# Antibody variants against Tail assembly protein

An aspartate in a short loop between helices marks this site on Tail assembly protein. Nonpolar side chains lie nearby, along with both basic and acidic residues.

Target sequence: MIVTAQHLHTVPTWTTRQGYCHRQAREFFKRHGLDWMAFLRDGIEADVLVATGDALALKLVEHARQEIADGR

The binder is an antibody Fv, with its heavy chain (HC) and light chain (LC) each numbered sequentially. Residues without a chain label belong to the target.

Starting design: VH: EVQLVESGGGLVQPGGSLRLSCAASGFTFSNSSMNWVRQAPGKGLEWVGQILGRYFRYTTHYAESVKGRFTISRDDSKNSLYLQMNSLKTEDTAVYYCARPYIDPADEDYWGQGTTVTVSS VL: DIVMTQTPLSLSVTPGQPASISCKSSQSLGVGYASYFFNWVLQKPGQSPQRLIYEISNRASGVPDRFSGSGSGTDFTLKISRVEAEDVGVYYCMQGPRGTTFGQGTKLEIK

In silico complex, binder last:
């Protein structure tokens, strides 16, 4: 399953805003040696994000699963 | 220090084949996407294609002008990038650069010195 | 495919004077993720290309503050407030979410 930048933009947060902060997401990718520009272009496998163990990454993966299950 | 060194350029006849290599050092090659860019004599830059890193399934993308004729591959154990060029045409005559694009937009990208391919009868 | 069109294709500038280069895309790049791939690149004589501006308006490391980028939608501009002799070369705009596309280049020379 591919997690995309659109999923990043639409993931529910604690606020009324949708989406994760791009700066924070970019820093997360850098910390884990993940190519941010490749992610923006083509998305990333969910298994790669799950392997990080990061709680926000796991929430993003679950959001992506729900979007795909809903046909979005 | 990041270094990229292209090799394998030369003179080839139309319809021929040539394989270019790019030796990489100074970074974690397996995590990085890599690009090929060319520049015909007296002309501007033209993107040829890319190959993504291990976390992105080594996916490739190609410019329409080379699709079906050129193949990008890599060998992470040798820190090497390759461009296999088949069915060469005179319009493929150019200096070919390998490039490592930035991973984070605030970081630098890196280019090799280029290797020259001449396709001529 | 998106076509990037630069104007002018050649500039001759007296040192200390400003210069401006336009790049127009055949389709809107938008404010979203597509504009993350808009860059300006300089190829100095006898050198490999180097990035000047990323994400439309951010200067790359080591780029003097006399260089600035701006734009949105289909229209993008690189400005040099005071041209210096070291600024000679060919300037390219480039973009891509998929497949990088370069403009034709603008050759800058000192008059």
């Amino acid at each position: 399953m591919i997690v995309t930048a659109q999923h990043l933009h639409t993931v529910p947060t604690w606020t009324t805003r949708q989406g994760y902060c791009h700066r924070q997401a970019r820093e997360f990718f850098k910390r884990h040696g993940l190519d941010w520009m490749a992610f923006l272009r083509d998305g990333i496998e969910a298994d790669v994000l799950v392997a990080t163990g990061d709680a926000l990454a796991l929430k993003l993966v679950e959001h992506a699963r729900q979007e795909i299950a809903d046909g979005r | 220090e990041v270094q990229l060194v292209e090799s394998g350029g030369g003179l080839v006849q139309p319809g021929g084949s040539l394989r270019l290599s790019c030796a990489a050092s100074g970074f974690t090659f397996s995590n990085s996407s890599m690009n090929w860019v060319r520049q015909a004599p007296g002309k501007g830059l033209e993107w040829v294609g890319q190959i993504l890193g291990r976390y992105f399934r080594y996916t490739t993308h190609y410019a329409e002008s080379v699709k079906g004729r050129f193949t990008i591959s890599r060998d992470d154990s040798k820190n090497s990038l390759y461009l296999q060029m088949n069915s060469l045409k005179t319009e493929d005559t150019a200096v070919y650069y390998c490039a490592r694009p930035y991973i984070d937009p605030a970081d630098e990208d890196y280019w090799g010195q280029g290797t020259t391919v001449t396709v001529s009868s | 495919d998106i076509v990037m069109t630069q104007t002018p294709l050649s500039l001759s500038v007296t040192p200390g004077q400003p210069a401006s280069i336009s790049c127009k895309s055949s389709q809107s790049l938008g404010v979203g993720y597509a504009s993350y791939f808009f860059n300006w690149v300089l190829q100095k004589p006898g050198q490999s290309p180097q990035r000047l501006i990323y994400e439309i308006s951010n200067r790359a490391s080591g780029v003097p503050d006399r260089f600035s980028g701006s734009g949105s939608g289909t229209d993008f501009t690189l400005k040099i407030s005071r041209v210096e002799a070291e600024d000679v070369g060919v300037y390219y705009c480039m973009q891509g979410p998929r497949g990088t596309t370069f403009g034709q280049g603008t050759k800058l020379e000192i008059k």

At the start, HC Ser33 hydrogen-bonds to that aspartate, Asp35. CDR-H2 covers the surface around Leu34, Ala38 and Ile44, CDR-H3 reaches Arg26, Lys30 and Met37, and CDR-L1 rests against His22 and Leu40. All structures are modeled, and every binding outcome is a computed prediction rather than a measurement. Each trial is compared with its parent, the best design so far.

## 1. HC Phe56Tyr and HC Ile103Asp

Together, HC Phe56Tyr and HC Ile103Asp are predicted to weaken binding. In the parent, HC Phe56 in CDR-H2 lies against Asp35, Ala38, Phe39, Gly43 and Ile44, while HC Ile103 in CDR-H3 touches Asp35. The variant cannot be placed reliably, and this trial cannot separate the edits.

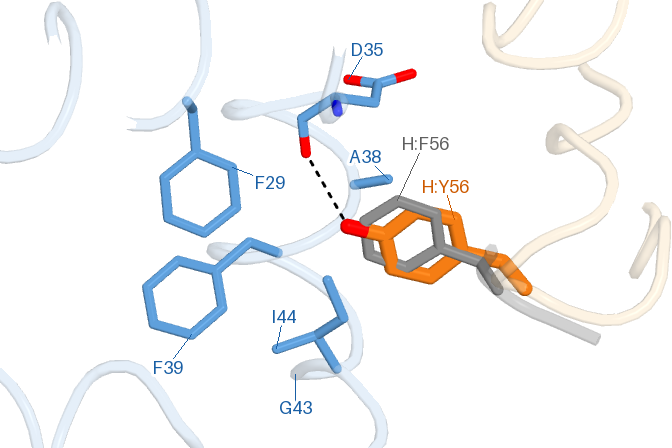
HC Phe56Tyr, with the old side chain gray, the new one orange and target residues, including Ala38, Phe39 and Ile44, blue. In every panel, a dashed line is a polar contact in that particular model; some don't hold up in repeat predictions, and the text doesn't count them.

## 2. HC Phe56Tyr

With HC Phe56Tyr alone, computed binding also goes down. The new contacts are uncertain, but tyrosine adds only a hydroxyl. The largely nonpolar patch around the ring may offer that group neither room nor a hydrogen-bond partner.

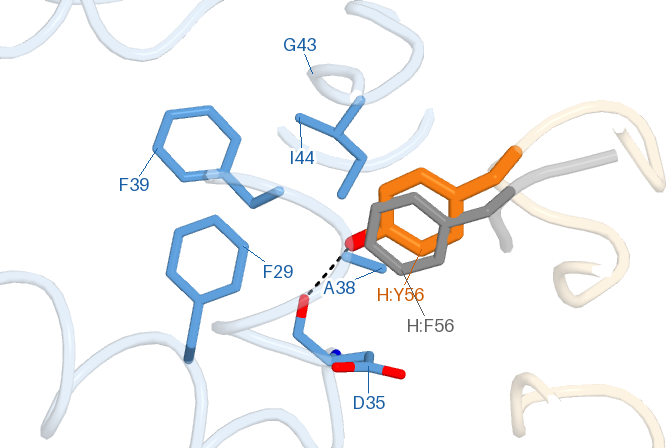
HC Phe56Tyr with Asp35, Ala38, Phe39 and Ile44.

## 3. HC Pro105Gln

HC Pro105Gln ranks lower, so the starting design remains the parent. The CDR-H3 proline sits against Arg26 and Met37, whereas the glutamine variant has no dependable arrangement. A flexible, polar side chain may sacrifice both compact packing and proline's restraint on the loop.

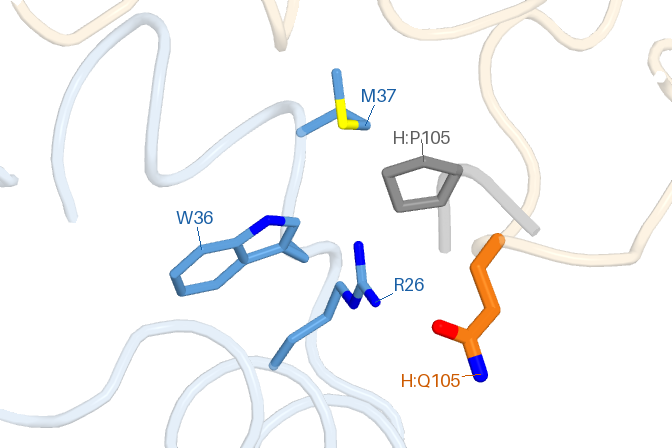
HC Pro105Gln laid onto the parent's pose, beside Arg26, Trp36 and Met37.

## 4. HC Tyr55Phe

HC Tyr55Phe is predicted to be advantageous and is carried forward. Both rings contact Leu34 and Val48 from CDR-H2. Because these partners are nonpolar, removing the hydroxyl plausibly keeps the packing while avoiding the cost of drawing a polar group out of water.

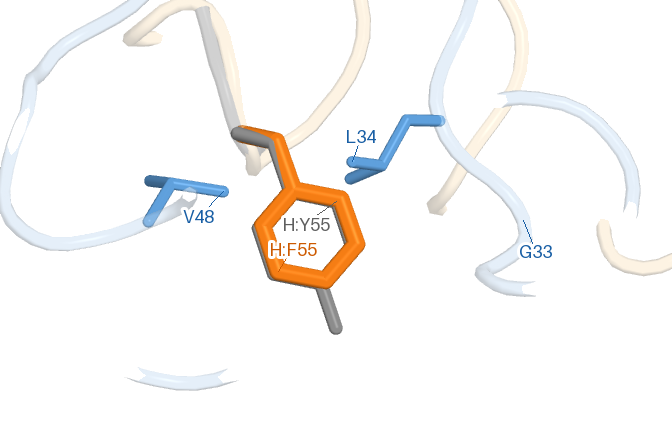
HC Tyr55Phe with Gly33, Leu34 and Val48.

## 5. HC Phe56Tyr and HC Ile103Asp

On the new parent, HC Phe56Tyr with HC Ile103Asp makes predicted binding far weaker. Both original residues touch Asp35, and the phenylalanine also covers the patch around Phe39. No trustworthy structure shows what replaces those contacts.

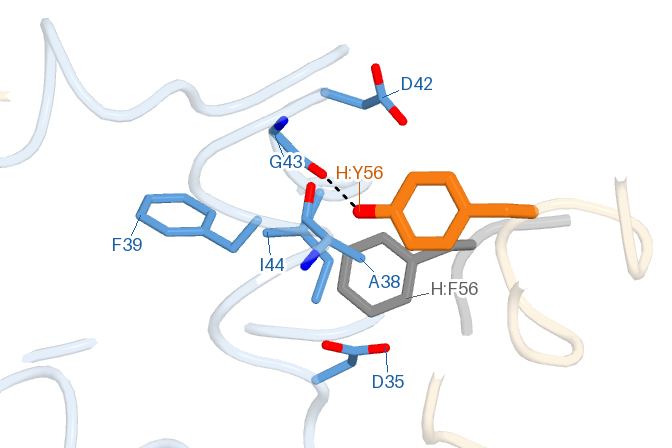
HC Phe56Tyr near Ala38, Phe39, Asp42 and Ile44.

## 6. HC Phe56Val

HC Phe56Val is predicted to be severely damaging. Valine is nonpolar, but short and branched, and probably cannot span Asp35 to Ile44 as the ring does. Although its placement is unresolved, the result suggests that hydrophobicity alone is insufficient.

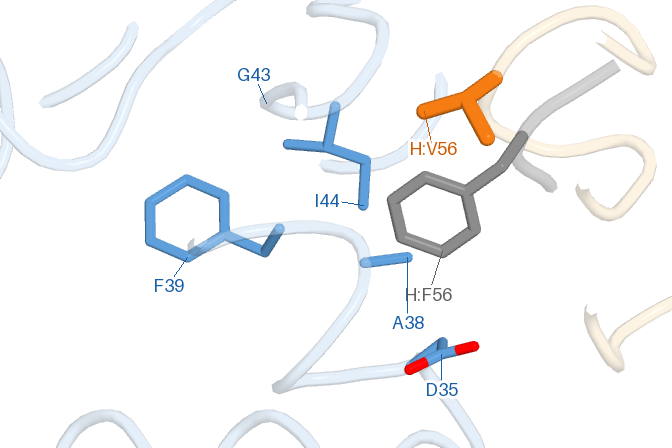
HC Phe56Val with Asp35, Phe39 and Ile44.

## 7. HC Ile103Asp

By itself, HC Ile103Asp is predicted to be tolerated, ranking about level with the parent, which is retained. The aspartate leaves Asp35 and only grazes Arg26. HC Asp104 loses its salt bridge to Arg26, and HC Pro105 loses contact with Trp36 and Met37. The contacts do not explain why these losses cost so little.

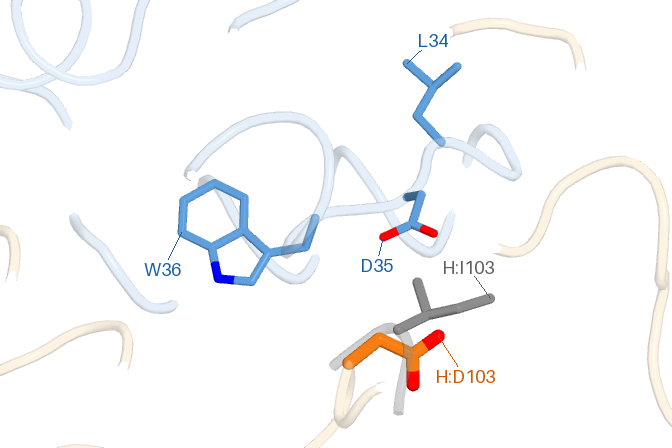
HC Ile103Asp beside Leu34, Asp35 and Trp36.

## 8. HC Phe56Tyr

HC Phe56Tyr, now alone on the parent carrying HC Phe55, sends computed binding sharply down. Again, no reliable arrangement replaces the phenylalanine's packing. Read with trial 7, this indicates that the tyrosine is enough to account for the large drop in trial 5.

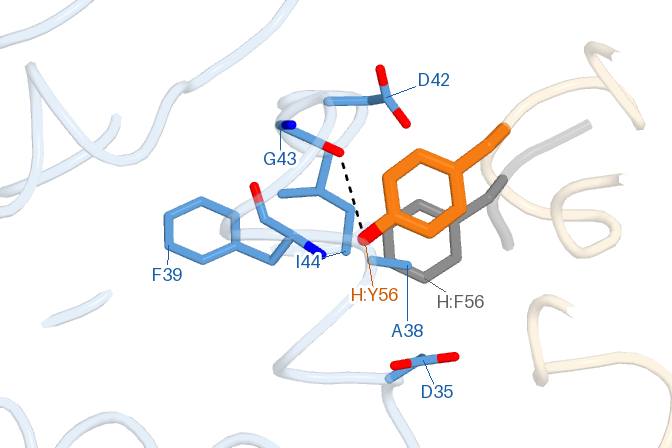
HC Phe56Tyr among Ala38, Phe39, Gly43 and Ile44.

## 9. HC Arg57Lys

HC Arg57Lys leaves predicted binding about the same and is not adopted. Lysine keeps this CDR-H2 position's salt bridge to Glu45, though the packing against Glu45 disappears, as does the contact of HC Pro105 with Met37. Either positive side chain appears adequate.

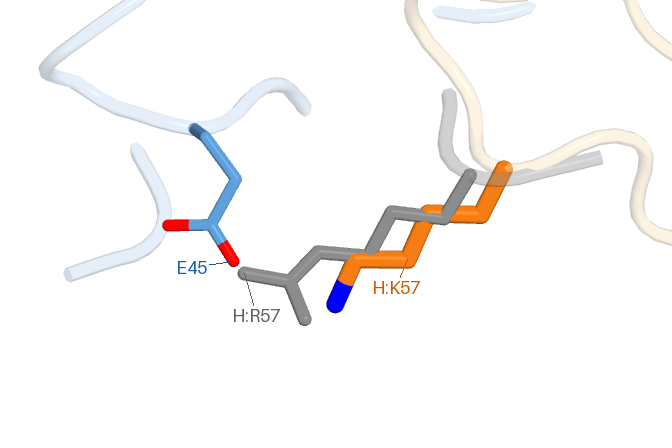
HC Arg57Lys with Glu45.

## 10. HC Asp104Glu

HC Asp104Glu ranks far lower. The parent's aspartate in CDR-H3 rests against Arg26 and forms a salt bridge with it. Glutamate preserves the charge but adds a methylene, so length or loop geometry probably matters, although the variant's contacts cannot be established.

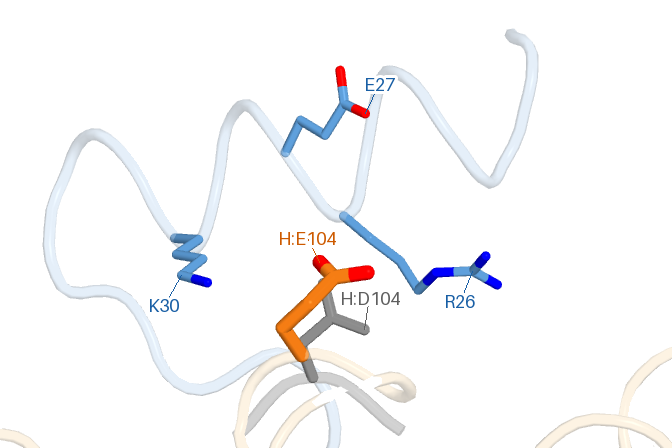
HC Asp104Glu near Arg26, Glu27 and Lys30.

## 11. HC Phe56His and HC Ile103Asp

Combining HC Phe56His with HC Ile103Asp is predicted to weaken binding greatly. The model leaves it unclear what becomes of the packing around Asp35 and Phe39. Since HC Ile103Asp alone is tolerated, suspicion falls on histidine, a smaller and more polar ring, though a joint effect remains possible.

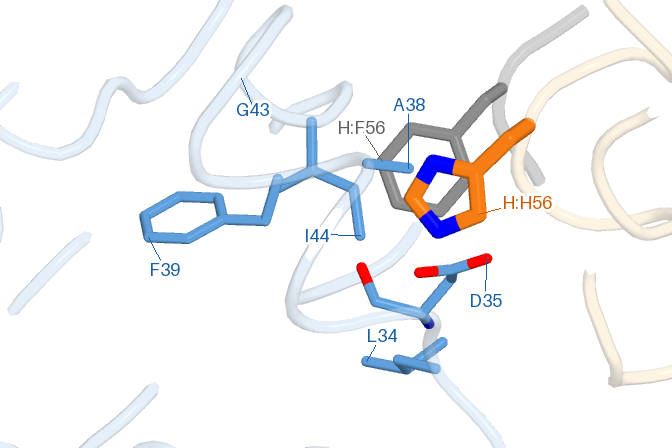
HC Phe56His with Ala38, Phe39 and Ile44.

## 12. HC Asp104Pro

With HC Asp104Pro, predicted binding is much weaker. Proline removes the charge that pairs with Arg26 and constrains the backbone next to HC Pro105. Either could disturb CDR-H3, but the modeled complex is too uncertain to distinguish them.

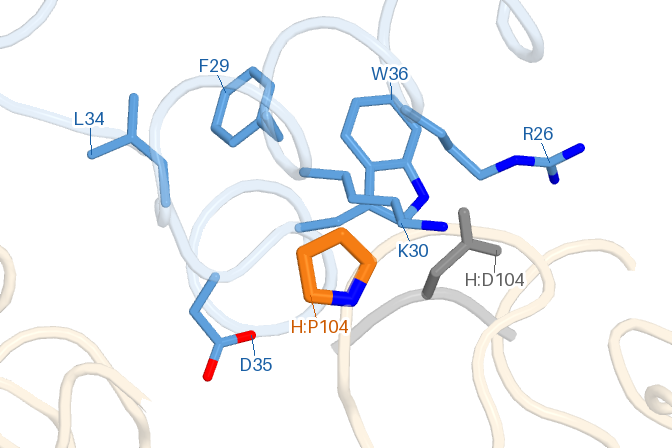
HC Asp104Pro beside Arg26, Lys30 and Trp36.

## 13. HC Ser32Gly and HC Tyr102Ser

HC Ser32Gly and HC Tyr102Ser together are predicted to strengthen binding greatly, and both enter the parent. In CDR-H1, glycine only brushes Asp35, as serine does. In CDR-H3, the new serine gives up the tyrosine's contact with Met37 and finds no lasting target partner.

The gains appear nearby: HC Ile103 now meets Gly33 and Leu34, and HC Asp104 adds a salt bridge to Lys30. Smaller residues may let CDR-H3 settle closer to the target, but neither edit can be credited individually.

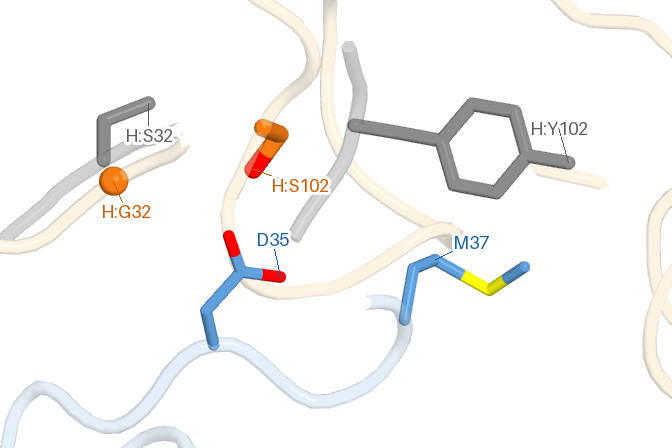
HC Tyr102Ser and HC Ser32Gly with Asp35 and Met37.

## 14. HC Leu52Tyr

With HC Leu52Tyr, computed binding goes up, and the variant becomes the parent. The CDR-H2 tyrosine keeps leucine's contacts with Ala38 and Asp42 and adds a hydrogen bond to Asp42, a plausible source of the gain. Elsewhere, LC Tyr33 gains a hydrogen bond to the Ala5 backbone. These additions apparently outweigh losing the HC His61 hydrogen bond to Asp42, the HC Phe56 contact with Gly43 and the HC Asp104 salt bridge to Lys30.

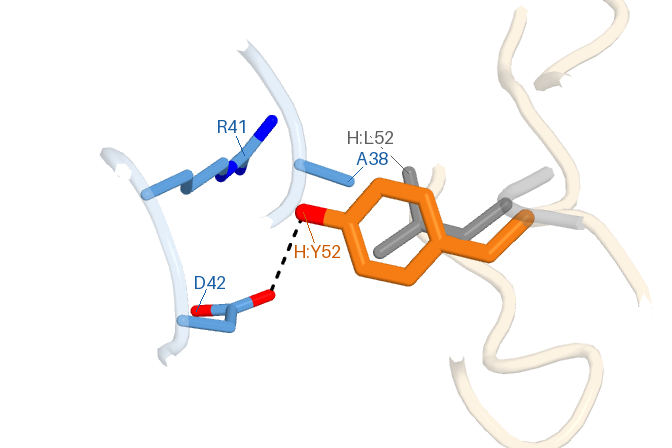
HC Leu52Tyr with Ala38, Arg41 and Asp42.

## 15. HC Arg57Lys and HC Asp104Gln

The pair HC Arg57Lys and HC Asp104Gln ranks far lower and is not kept. Lysine preserves both packing and charge pairing with Glu45. Glutamine still touches Lys30 but trades the Arg26 salt bridge for a hydrogen bond to that residue's backbone. HC Ile103 also loses Gly33 and Leu34, and HC Asp107 loses its salt bridge to Lys30. Trial 9, on an earlier parent, makes glutamine the likelier cause, though it is never tested alone.

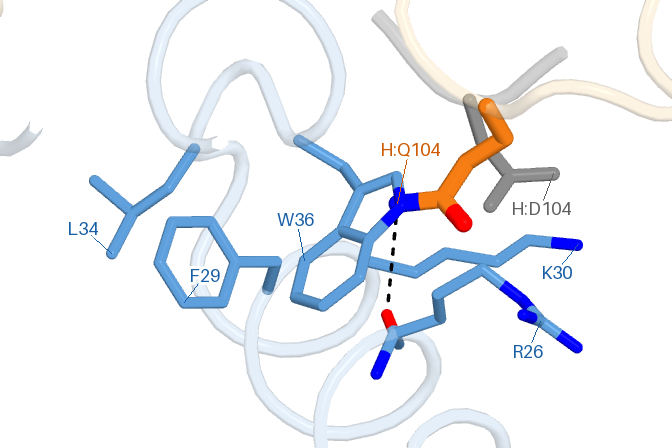
HC Asp104Gln near Arg26, Lys30 and Leu34.

## What the predictions favor

The best design comes from trial 14 and ranks far higher than the start. It carries HC Ser32Gly, HC Leu52Tyr, HC Tyr55Phe and HC Tyr102Ser, and its interface is predicted with moderate confidence.

Final design: VH: EVQLVESGGGLVQPGGSLRLSCAASGFTFSNGSMNWVRQAPGKGLEWVGQIYGRFFRYTTHYAESVKGRFTISRDDSKNSLYLQMNSLKTEDTAVYYCARPSIDPADEDYWGQGTTVTVSS VL: DIVMTQTPLSLSVTPGQPASISCKSSQSLGVGYASYFFNWVLQKPGQSPQRLIYEISNRASGVPDRFSGSGSGTDFTLKISRVEAEDVGVYYCMQGPRGTTFGQGTKLEIK

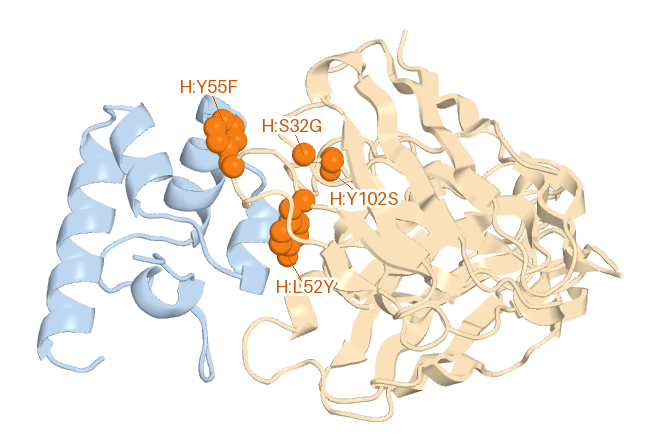
The whole final complex, with the target pale blue, the binder pale orange and side chains that differ from the start as orange spheres.

In CDR-H2, the predictions favor phenylalanine at HC 55, against Leu34 and Val48, and at HC 56, against Ala38, Phe39 and Ile44. Tyrosine suits HC 52, where Asp42 offers a hydrogen-bond partner, and either arginine or lysine serves at HC 57 opposite Glu45.

In CDR-H3, they favor aspartate at HC 104, paired with Arg26, and proline at HC 105, against Trp36 and Met37. Small residues at HC 32 and HC 102 are favored as a pair, while HC 103 accepts isoleucine or aspartate. HC Ser33 at Asp35, HC Asp107 at Lys30, LC Glu55 at Arg26 and the CDR-L1 aromatics also support the modeled interface, but remain untested.

The edits to avoid are those that shrink HC Phe56 or make it more polar, replace HC Pro105 with glutamine, or replace HC Asp104, even with glutamate of the same charge.